# Designing an antibody Fv against a DUF4325 protein

The target is a DUF4325 domain-containing protein from Bacillaceae, or possibly one domain of it: MRAPMAQWGTALTERDLGREIRTHFLDSLSLDNTIVVDFANVEMINSSFADELFAKLIAEVGASKVRAKVKLVNTSPVIKIIINEAIFTRSKMPAK

The starting antibody Fv is: VH: QVQLKQSGPGLVQPSQSLSITCTVSGFSLRHSSIHWVRQSPGKGLEWLGLIEADGYTKYSPAFISRLSISEDNSKSQVFFKMNSLQADDTAIYFCARLSSSIFGFGLAYWGQGTSVTVSS VL: DIVMTQSQKFMSTTVGDRVSITCKASQNVNSNLAWYQQKPGQSPKLLIYSASNRNTGVPDRFTGSGSGTDFTLTISNMQSEDLADYFCQQKFGSRPITFGGGTKLEIK

Structure prediction before any mutation:
């Protein structure tokens, strides 16, 4: 599955959208598909969107599966930092 | 093979509640969202709401006051309930889901529909 | 809410013709548009997703185009099994899904 994130706009900030995309990704991963998340033409994301889409995805399926099956491409340094910070912040929270 | 099978009554009296069960197979509700859509001659296709894999629900503002969606993952079932039915709620009600292999919010799989008539 | 308008309720056609069905969004939805085919007594069938991508098993004669607010479904070399209702649908951001009113293809 290829996911061009700019389909939703140049700024991705909505929790609800992040949750809806995560559920879609979970469905695809349950069939052992690879996901290519393409950030071309995405100018910014916020921590809420990054948490809903990526941090909660890792919490649900595990870091090993996400590293193997979910590839981020065309990320800016700032977007990569925001994603990594959201993942780290949630890793310090109790499970469930 | 992905399937969605619907059950529930076809005839409902005014002010009564409508209950429909969507039984799924070929995928897990633990990883999928189920959407509900109705089709009527007067208003065409209307999105009613969804339930996400973790049990989170979202309802169309037009129906939020009388709509409840729930699930039982152990039985592979999603439950649709709508209260206070009136004649203009006469429609075919569908459960549906996205494709696992395409990116986008196109509903790739549909139940067979439950034809509901609200008679006075 | 984002209103989806299909201005043609009916279109007359013949086998072999090229048919174009239009859909207009009340505001920009980028490429977040799907097309459905529905025959009497059946559930809708997803034809096109993300404005221009054919779903699995959809014949090449179905082409989706457009972005933003103006979208077109084109059926080249019309076949008798293509006589159906056609609906557009948007899903942009976290807003509710909305559908067009439909266009029914009929034999001329």

The site is largely helical. It includes a mostly hydrophobic patch around A3, W8, I21 and F25, a charged stretch from E14 to R22, and a helix face bearing T23, H24, D27 and L31.

Binder residues always carry VH or VL, unprefixed residues belong to the target, and numbering is sequential along each chain. Each mutant is made from and compared with the parent, the best design so far. All structures and outcomes are computed rather than measured, so real binding may differ.

## Mutant 1

Q: VH E52 forms a salt bridge with R19 but lies near the like-charged E20. What does VH E52->W do?

A: It brings a predicted gain and becomes the parent. The tryptophan rests against D16, R19 and E20, and VH D54 now pairs with R19 and R22, although VH K58 loses E20. Replacing charge repulsion with broad packing probably helps.

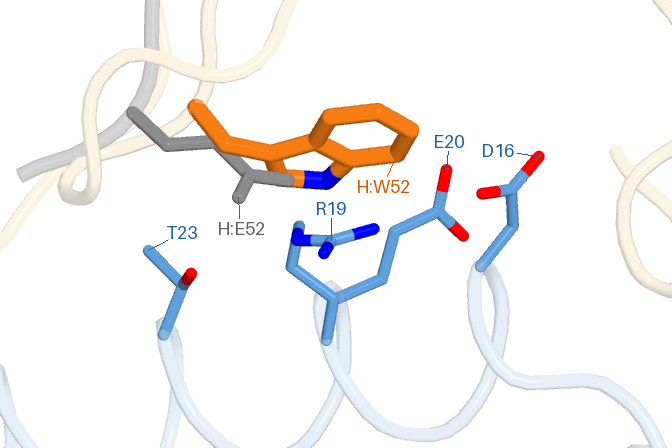
VH E52->W, with the old side chain gray, the new one orange, and target D16, R19, E20 and T23 blue. Dashes in these pictures mark polar contacts in a single prediction; the description keeps to bonds found in a majority of the models.

## Mutant 2

Q: VH F103 nestles among M1, A3, P4, W8, I21 and F25, while VH S33 and VL G93 only graze the target. How does VH S33->H + VH F103->M + VL G93->E fare?

A: The combination is computed to be unfavorable. VH H33 meets E20 and T23, and VL E93 hydrogen-bonds to the target backbone. However, VH M103 gives up P4 and I21, and VH F105 and VL F92 both leave W8. Disturbed aromatic packing may outweigh the additions.

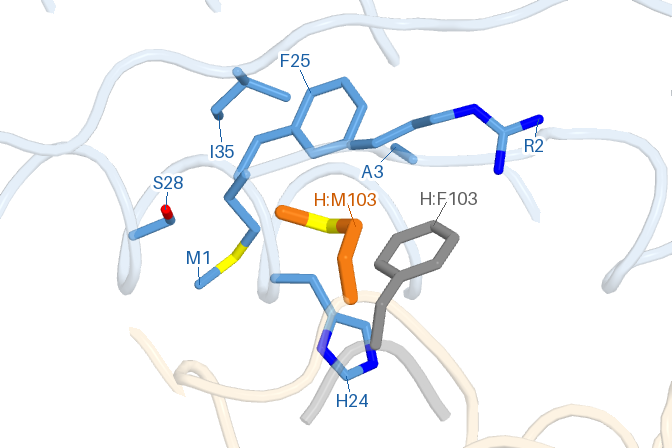
VH F103->M with target M1, A3, F25 and I35.

## Mutant 3

Q: VH W52 covers D16, R19 and E20, VH L98 touches H24, and VH S100 touches D27. What follows from VH W52->E + VH L98->P + VH S100->P?

A: Predicted binding is about level, so the parent stays. The tryptophan's packing and the VH D54 salt bridges vanish, while VH P100 adds contact with L31 and a backbone hydrogen bond to S28. Gains and losses may cancel.

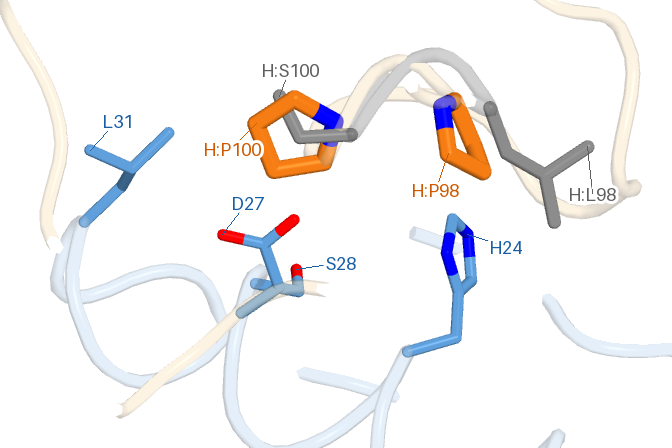
VH L98->P + VH S100->P with target H24, D27, S28 and L31.

## Mutant 4

Q: VH S100 lies against D27, and VH G104 skims H24. What about VH S100->P + VH G104->S?

A: This is a large predicted gain, and both changes carry forward. VH P100 again reaches L31 and S28, VH S99 gains a backbone hydrogen bond to H24, and VH F103 and VH F105 add M5 and I21, respectively. Proline may stiffen CDR-H3 in a fitting shape, though VH S104 could contribute despite scant contact.

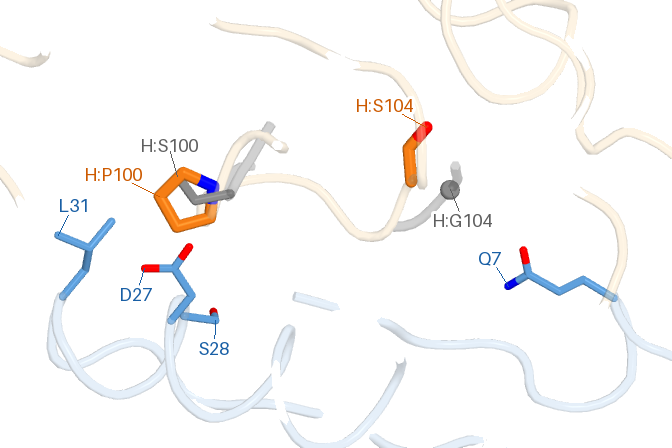
VH S100->P + VH G104->S with target Q7, D27, S28 and L31.

## Mutant 5

Q: VL I97, in CDR-L3, has no consistent target contact. Does VL I97->Y matter?

A: The model sees little difference, and the change is not kept. The tyrosine finds no partner either, and VH F103 loses P4 and M5 at no evident cost.

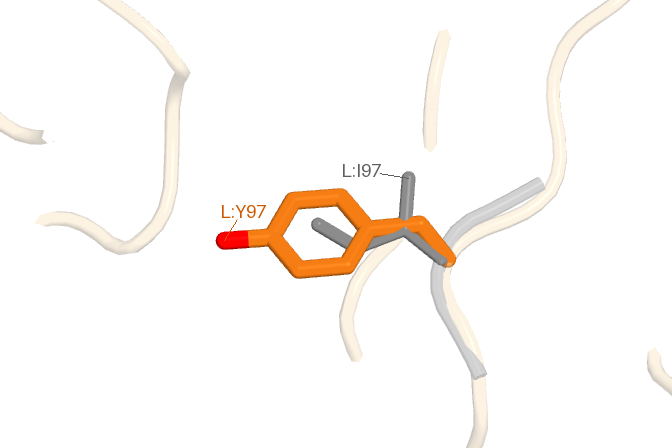
VL I97->Y, with no target residue near enough to draw.

## Mutant 6

Q: VH S32 hydrogen-bonds to D27, VH S33 brushes T23, and VH W52 spans R19, E20 and T23. What comes of VH S32->A + VH S33->E + VH W52->D?

A: The mutant is far less likely to bind, by the model, which cannot place it reliably on the target. Chemistry suggests a reason: a hydroxyl and a large ring are removed, and two acids arrive near E20 and D27.

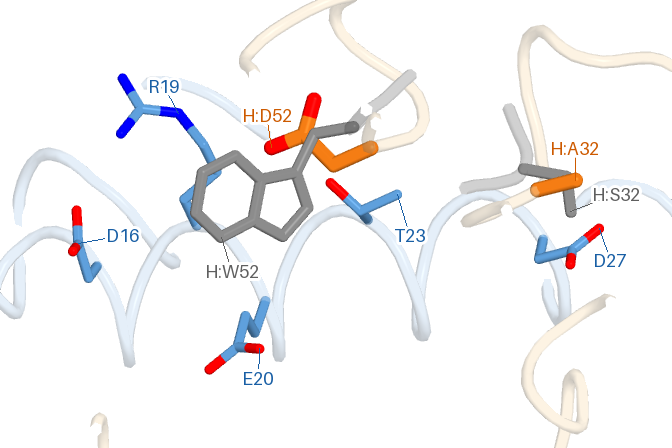
VH S32->A + VH W52->D, overlaid on the parent's pose, with target D16, R19, E20, T23 and D27.

## Mutant 7

Q: VH P100 engages D27, S28 and L31, and VL F92 leans on W8. How does VH P100->Y + VL F92->H compare?

A: It is predicted to weaken binding. VH Y100 lies along T23, H24 and D27 instead, VH H31 and VH S32 lose their hydrogen bonds to D27, and VL H92 hardly reaches W8. Either change could be responsible.

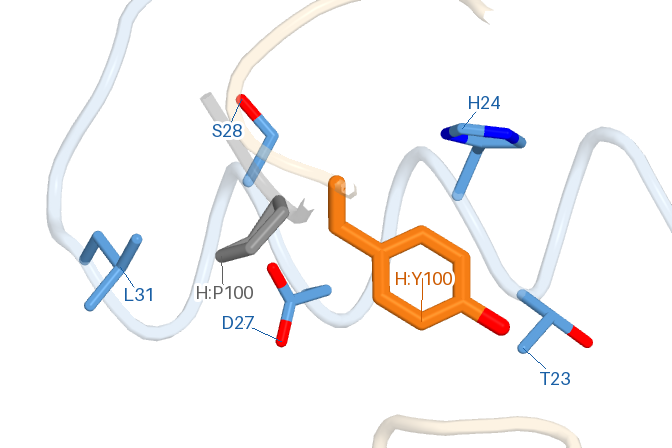
VH P100->Y with target T23, H24, D27, S28 and L31.

## Mutant 8

Q: VH S101 sits loosely beside M1, L31 and N33. What is the effect of VH S101->N?

A: It is computed to be roughly neutral, and the parent stays. The asparagine hydrogen-bonds to N33, but such a bond at the rim may merely replace one with water.

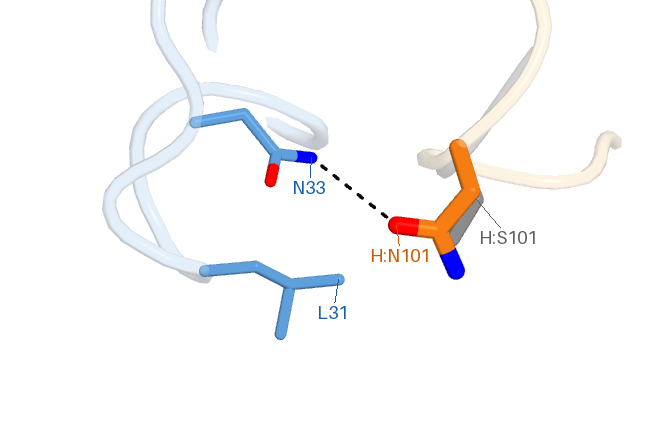
VH S101->N with target L31 and N33.

## Mutant 9

Q: VH I102 bonds to H24 through its backbone, and VL F92 contacts W8. What happens with VH I102->N + VL F92->S?

A: A predicted loss results. VH N102 keeps the backbone bond, but VL S92 loses W8, and VH P100 no longer bonds to S28. The missing ring beside W8 is a plausible cause, though it is not tested alone.

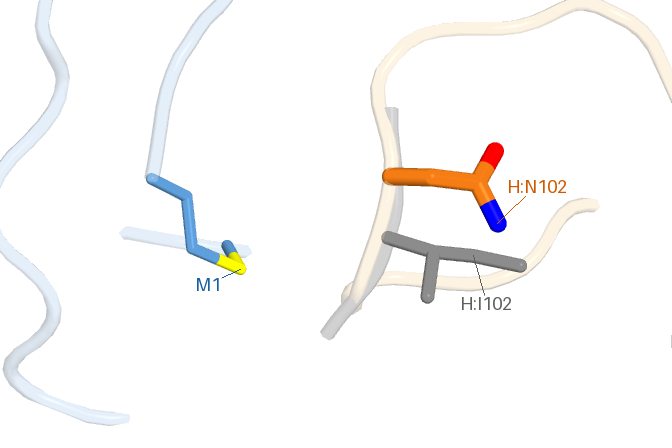
VH I102->N with target M1.

## Mutant 10

Q: VH S99 and VH I102 both make backbone hydrogen bonds to H24, while VL N53 has no regular partner. Where does VH S99->N + VH I102->V + VL N53->S lead?

A: It is predicted to strengthen binding and becomes the parent. VH V102 keeps its H24 bond, whereas VH N99 does not. Elsewhere, VH A53 meets T23 and VL N32 gains a hydrogen bond to Q7. The benefit may be indirect, since the contacts single out no one change.

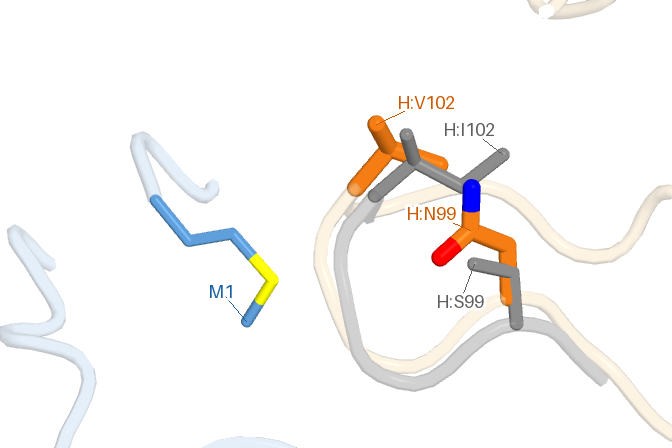
VH S99->N + VH I102->V with target M1.

## Mutant 11

Q: VH S32 bonds to D27, VH Y56 rests on R19, and VH F105 touches W8 and E20. How does VH S32->A + VH Y56->L + VH F105->Y turn out?

A: The set is computed to be unfavorable. VH L56 still reaches R19, and VH Y105 keeps W8 while bonding to the E20 backbone. The cost may lie in losing the D27 hydrogen bond and the parent's salt bridge between VH K58 and D16.

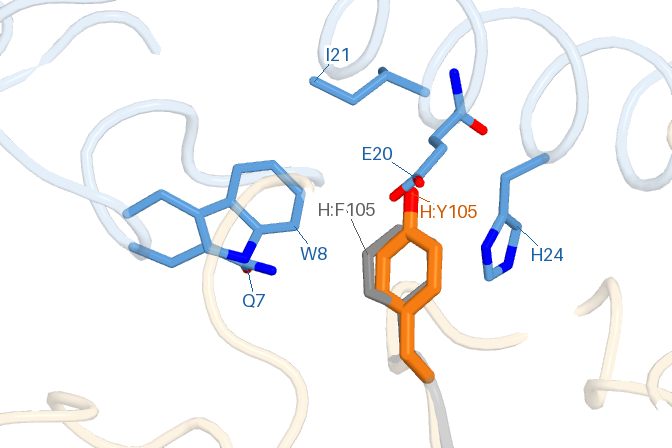
VH F105->Y with target Q7, W8, E20, I21 and H24.

## Mutant 12

Q: VH S33 and VH L50 lightly touch T23 and E20, respectively, and VL F92 sits against W8. What does VH S33->D + VH L50->S + VL F92->K do?

A: By the model, this mutant is less likely to bind. VH D33 puts negative charge near D27, VH S50 has no lasting contact, and VL K92 only grazes W8. Repulsion and lost aromatic packing could both contribute.

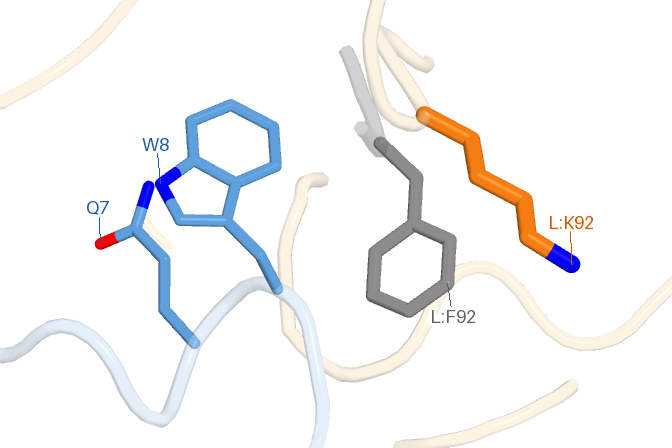
VL F92->K with target Q7 and W8.

## Mutant 13

Q: VH K58 pairs with D16, and VL S94 hydrogen-bonds to E14. What is expected of VH K58->N + VL S94->R?

A: The predicted loss is large. VL R94 forms a salt bridge with E14, but VH N58 loses D16, and VH F103 slips off W8. The new charge pair apparently cannot compensate, though the contacts do not fully explain so steep a drop.

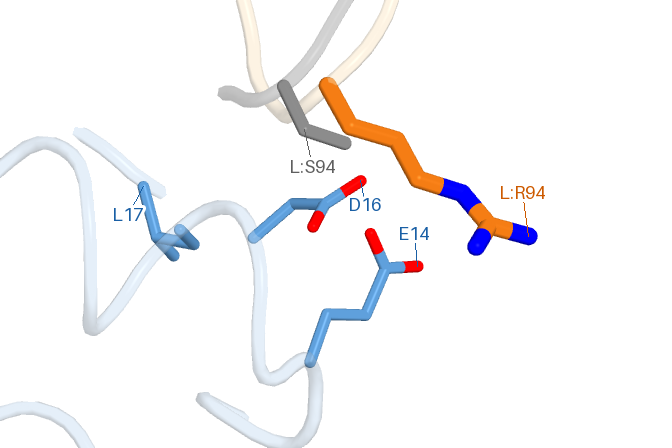
VL S94->R with target E14, D16 and L17.

## Mutant 14

Q: VH S32 and VL S94 hydrogen-bond to D27 and E14, respectively, while VH N99 skims H24. What about VH S32->N + VH N99->S + VL S94->G?

A: It is predicted to weaken binding greatly. Both serines' bonds disappear, VH H31 loses its backbone bond with D27, and VH P100 lets go of D27 and S28. A loosened hold around D27 is the likely problem.

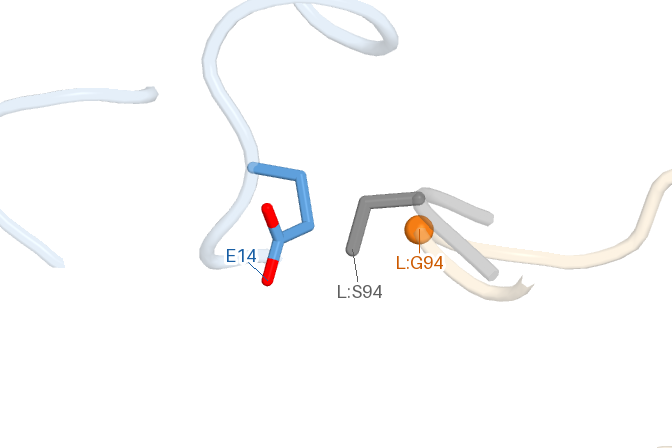
VL S94->G with target E14, the parent overlaid on the mutant's pose.

## Mutant 15

Q: VH F103 fills the hydrophobic patch, VH F105 contacts W8 and E20, and VH S101 is peripheral. How does VH S101->T + VH F103->L + VH F105->L fare?

A: It gives a predicted loss. VH L103 retains A3, W8, H24 and F25 but not M1, P4, M5, Q7 or I21, and VH L105 loses W8. VH T101 stays peripheral. Leucine probably lacks the reach and flat face that suit this patch.

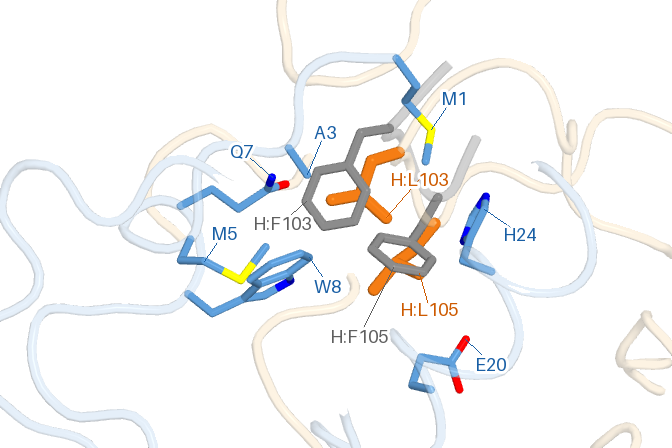
VH F103->L + VH F105->L with target M1, A3, M5, Q7, W8, E20 and H24.

## Mutant 16

Q: VL F92 touches W8, and VL S94 bonds to E14. What follows from VL F92->Y + VL S94->G?

A: Computed binding hardly moves, so the parent remains. VL Y92 preserves the W8 packing and bonds to that residue's backbone, perhaps offsetting the E14 bond lost with glycine.

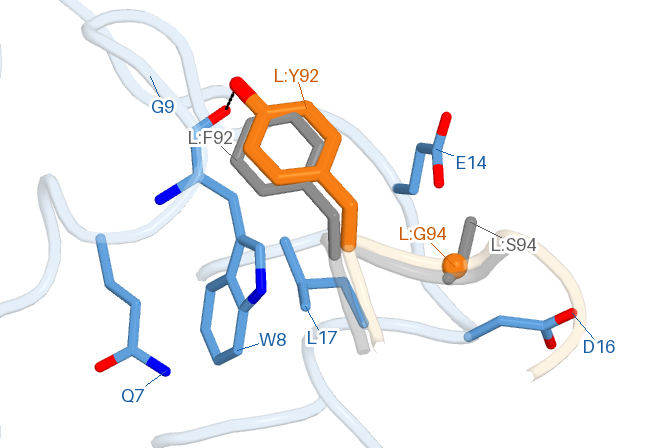
VL F92->Y + VL S94->G with target Q7, W8, G9, E14, D16 and L17.

## Mutant 17

Q: VH D54 pairs with R19 and R22, VH P100 engages D27, S28 and L31, and VL F92 contacts W8. What comes of VH D54->S + VH P100->R + VL F92->Y?

A: The mutant is computed to be strongly unfavorable. VH R100 adds a D27 salt bridge and an S30 hydrogen bond, and VL Y92 again bonds to W8, but VH S54 loses both arginines. Those lost salt bridges, and perhaps the loss of proline's rigidity, seem to outweigh the new contacts.

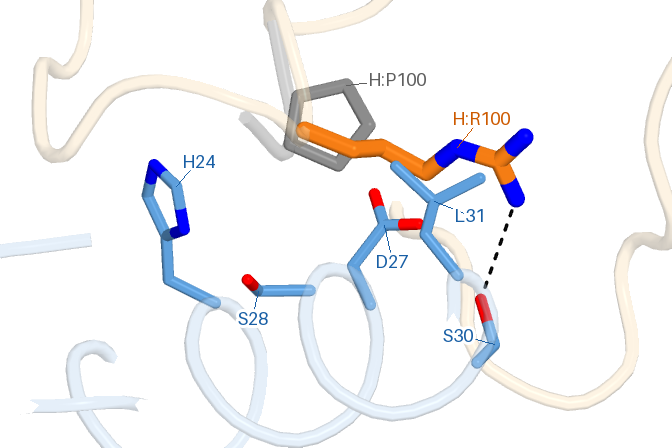
VH P100->R with target H24, D27, S28, S30 and L31.

## What the target wants from a binder

The best design is mutant 10, a large predicted gain over the start. It carries VH E52->W + VH S99->N + VH S100->P + VH I102->V + VH G104->S + VL N53->S.

Its sequence is: VH: QVQLKQSGPGLVQPSQSLSITCTVSGFSLRHSSIHWVRQSPGKGLEWLGLIWADGYTKYSPAFISRLSISEDNSKSQVFFKMNSLQADDTAIYFCARLNPSVFSFGLAYWGQGTSVTVSS VL: DIVMTQSQKFMSTTVGDRVSITCKASQNVNSNLAWYQQKPGQSPKLLIYSASSRNTGVPDRFTGSGSGTDFTLTISNMQSEDLADYFCQQKFGSRPITFGGGTKLEIK

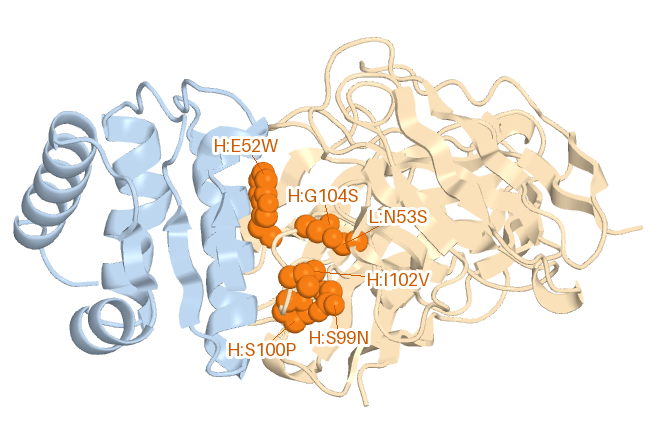
The final complex, with the target pale blue, the binder pale orange, and side chains that differ from the start as orange spheres.

The predictions favor aromatic rings around W8: phenylalanine at VH 103 and VH 105, and phenylalanine or perhaps tyrosine at VL 92. Beside them, VL N30 and VL N32 hydrogen-bond to Q7.

Along the charged stretch, they favor tryptophan at VH 52, the one gain traced to a single change. Complementary charges surround it, with VH D54 facing R19 and R22, VH K58 facing D16, and VL K91 facing E20.

Around D27, they favor proline at VH 100, paired with VH S104, and a small hydrogen-bonding serine at VH 32. VH R97 supplies a salt bridge to D27, while the backbones of VH H31 and VH V102 hold D27 and H24, respectively.

The model disfavors designs that add acids near E20 or D27, replace the hydrophobic rings around W8, or trade the VH D54 and VH K58 salt bridges for contacts elsewhere. Because these losses all come from combined changes, each position's share remains an inference.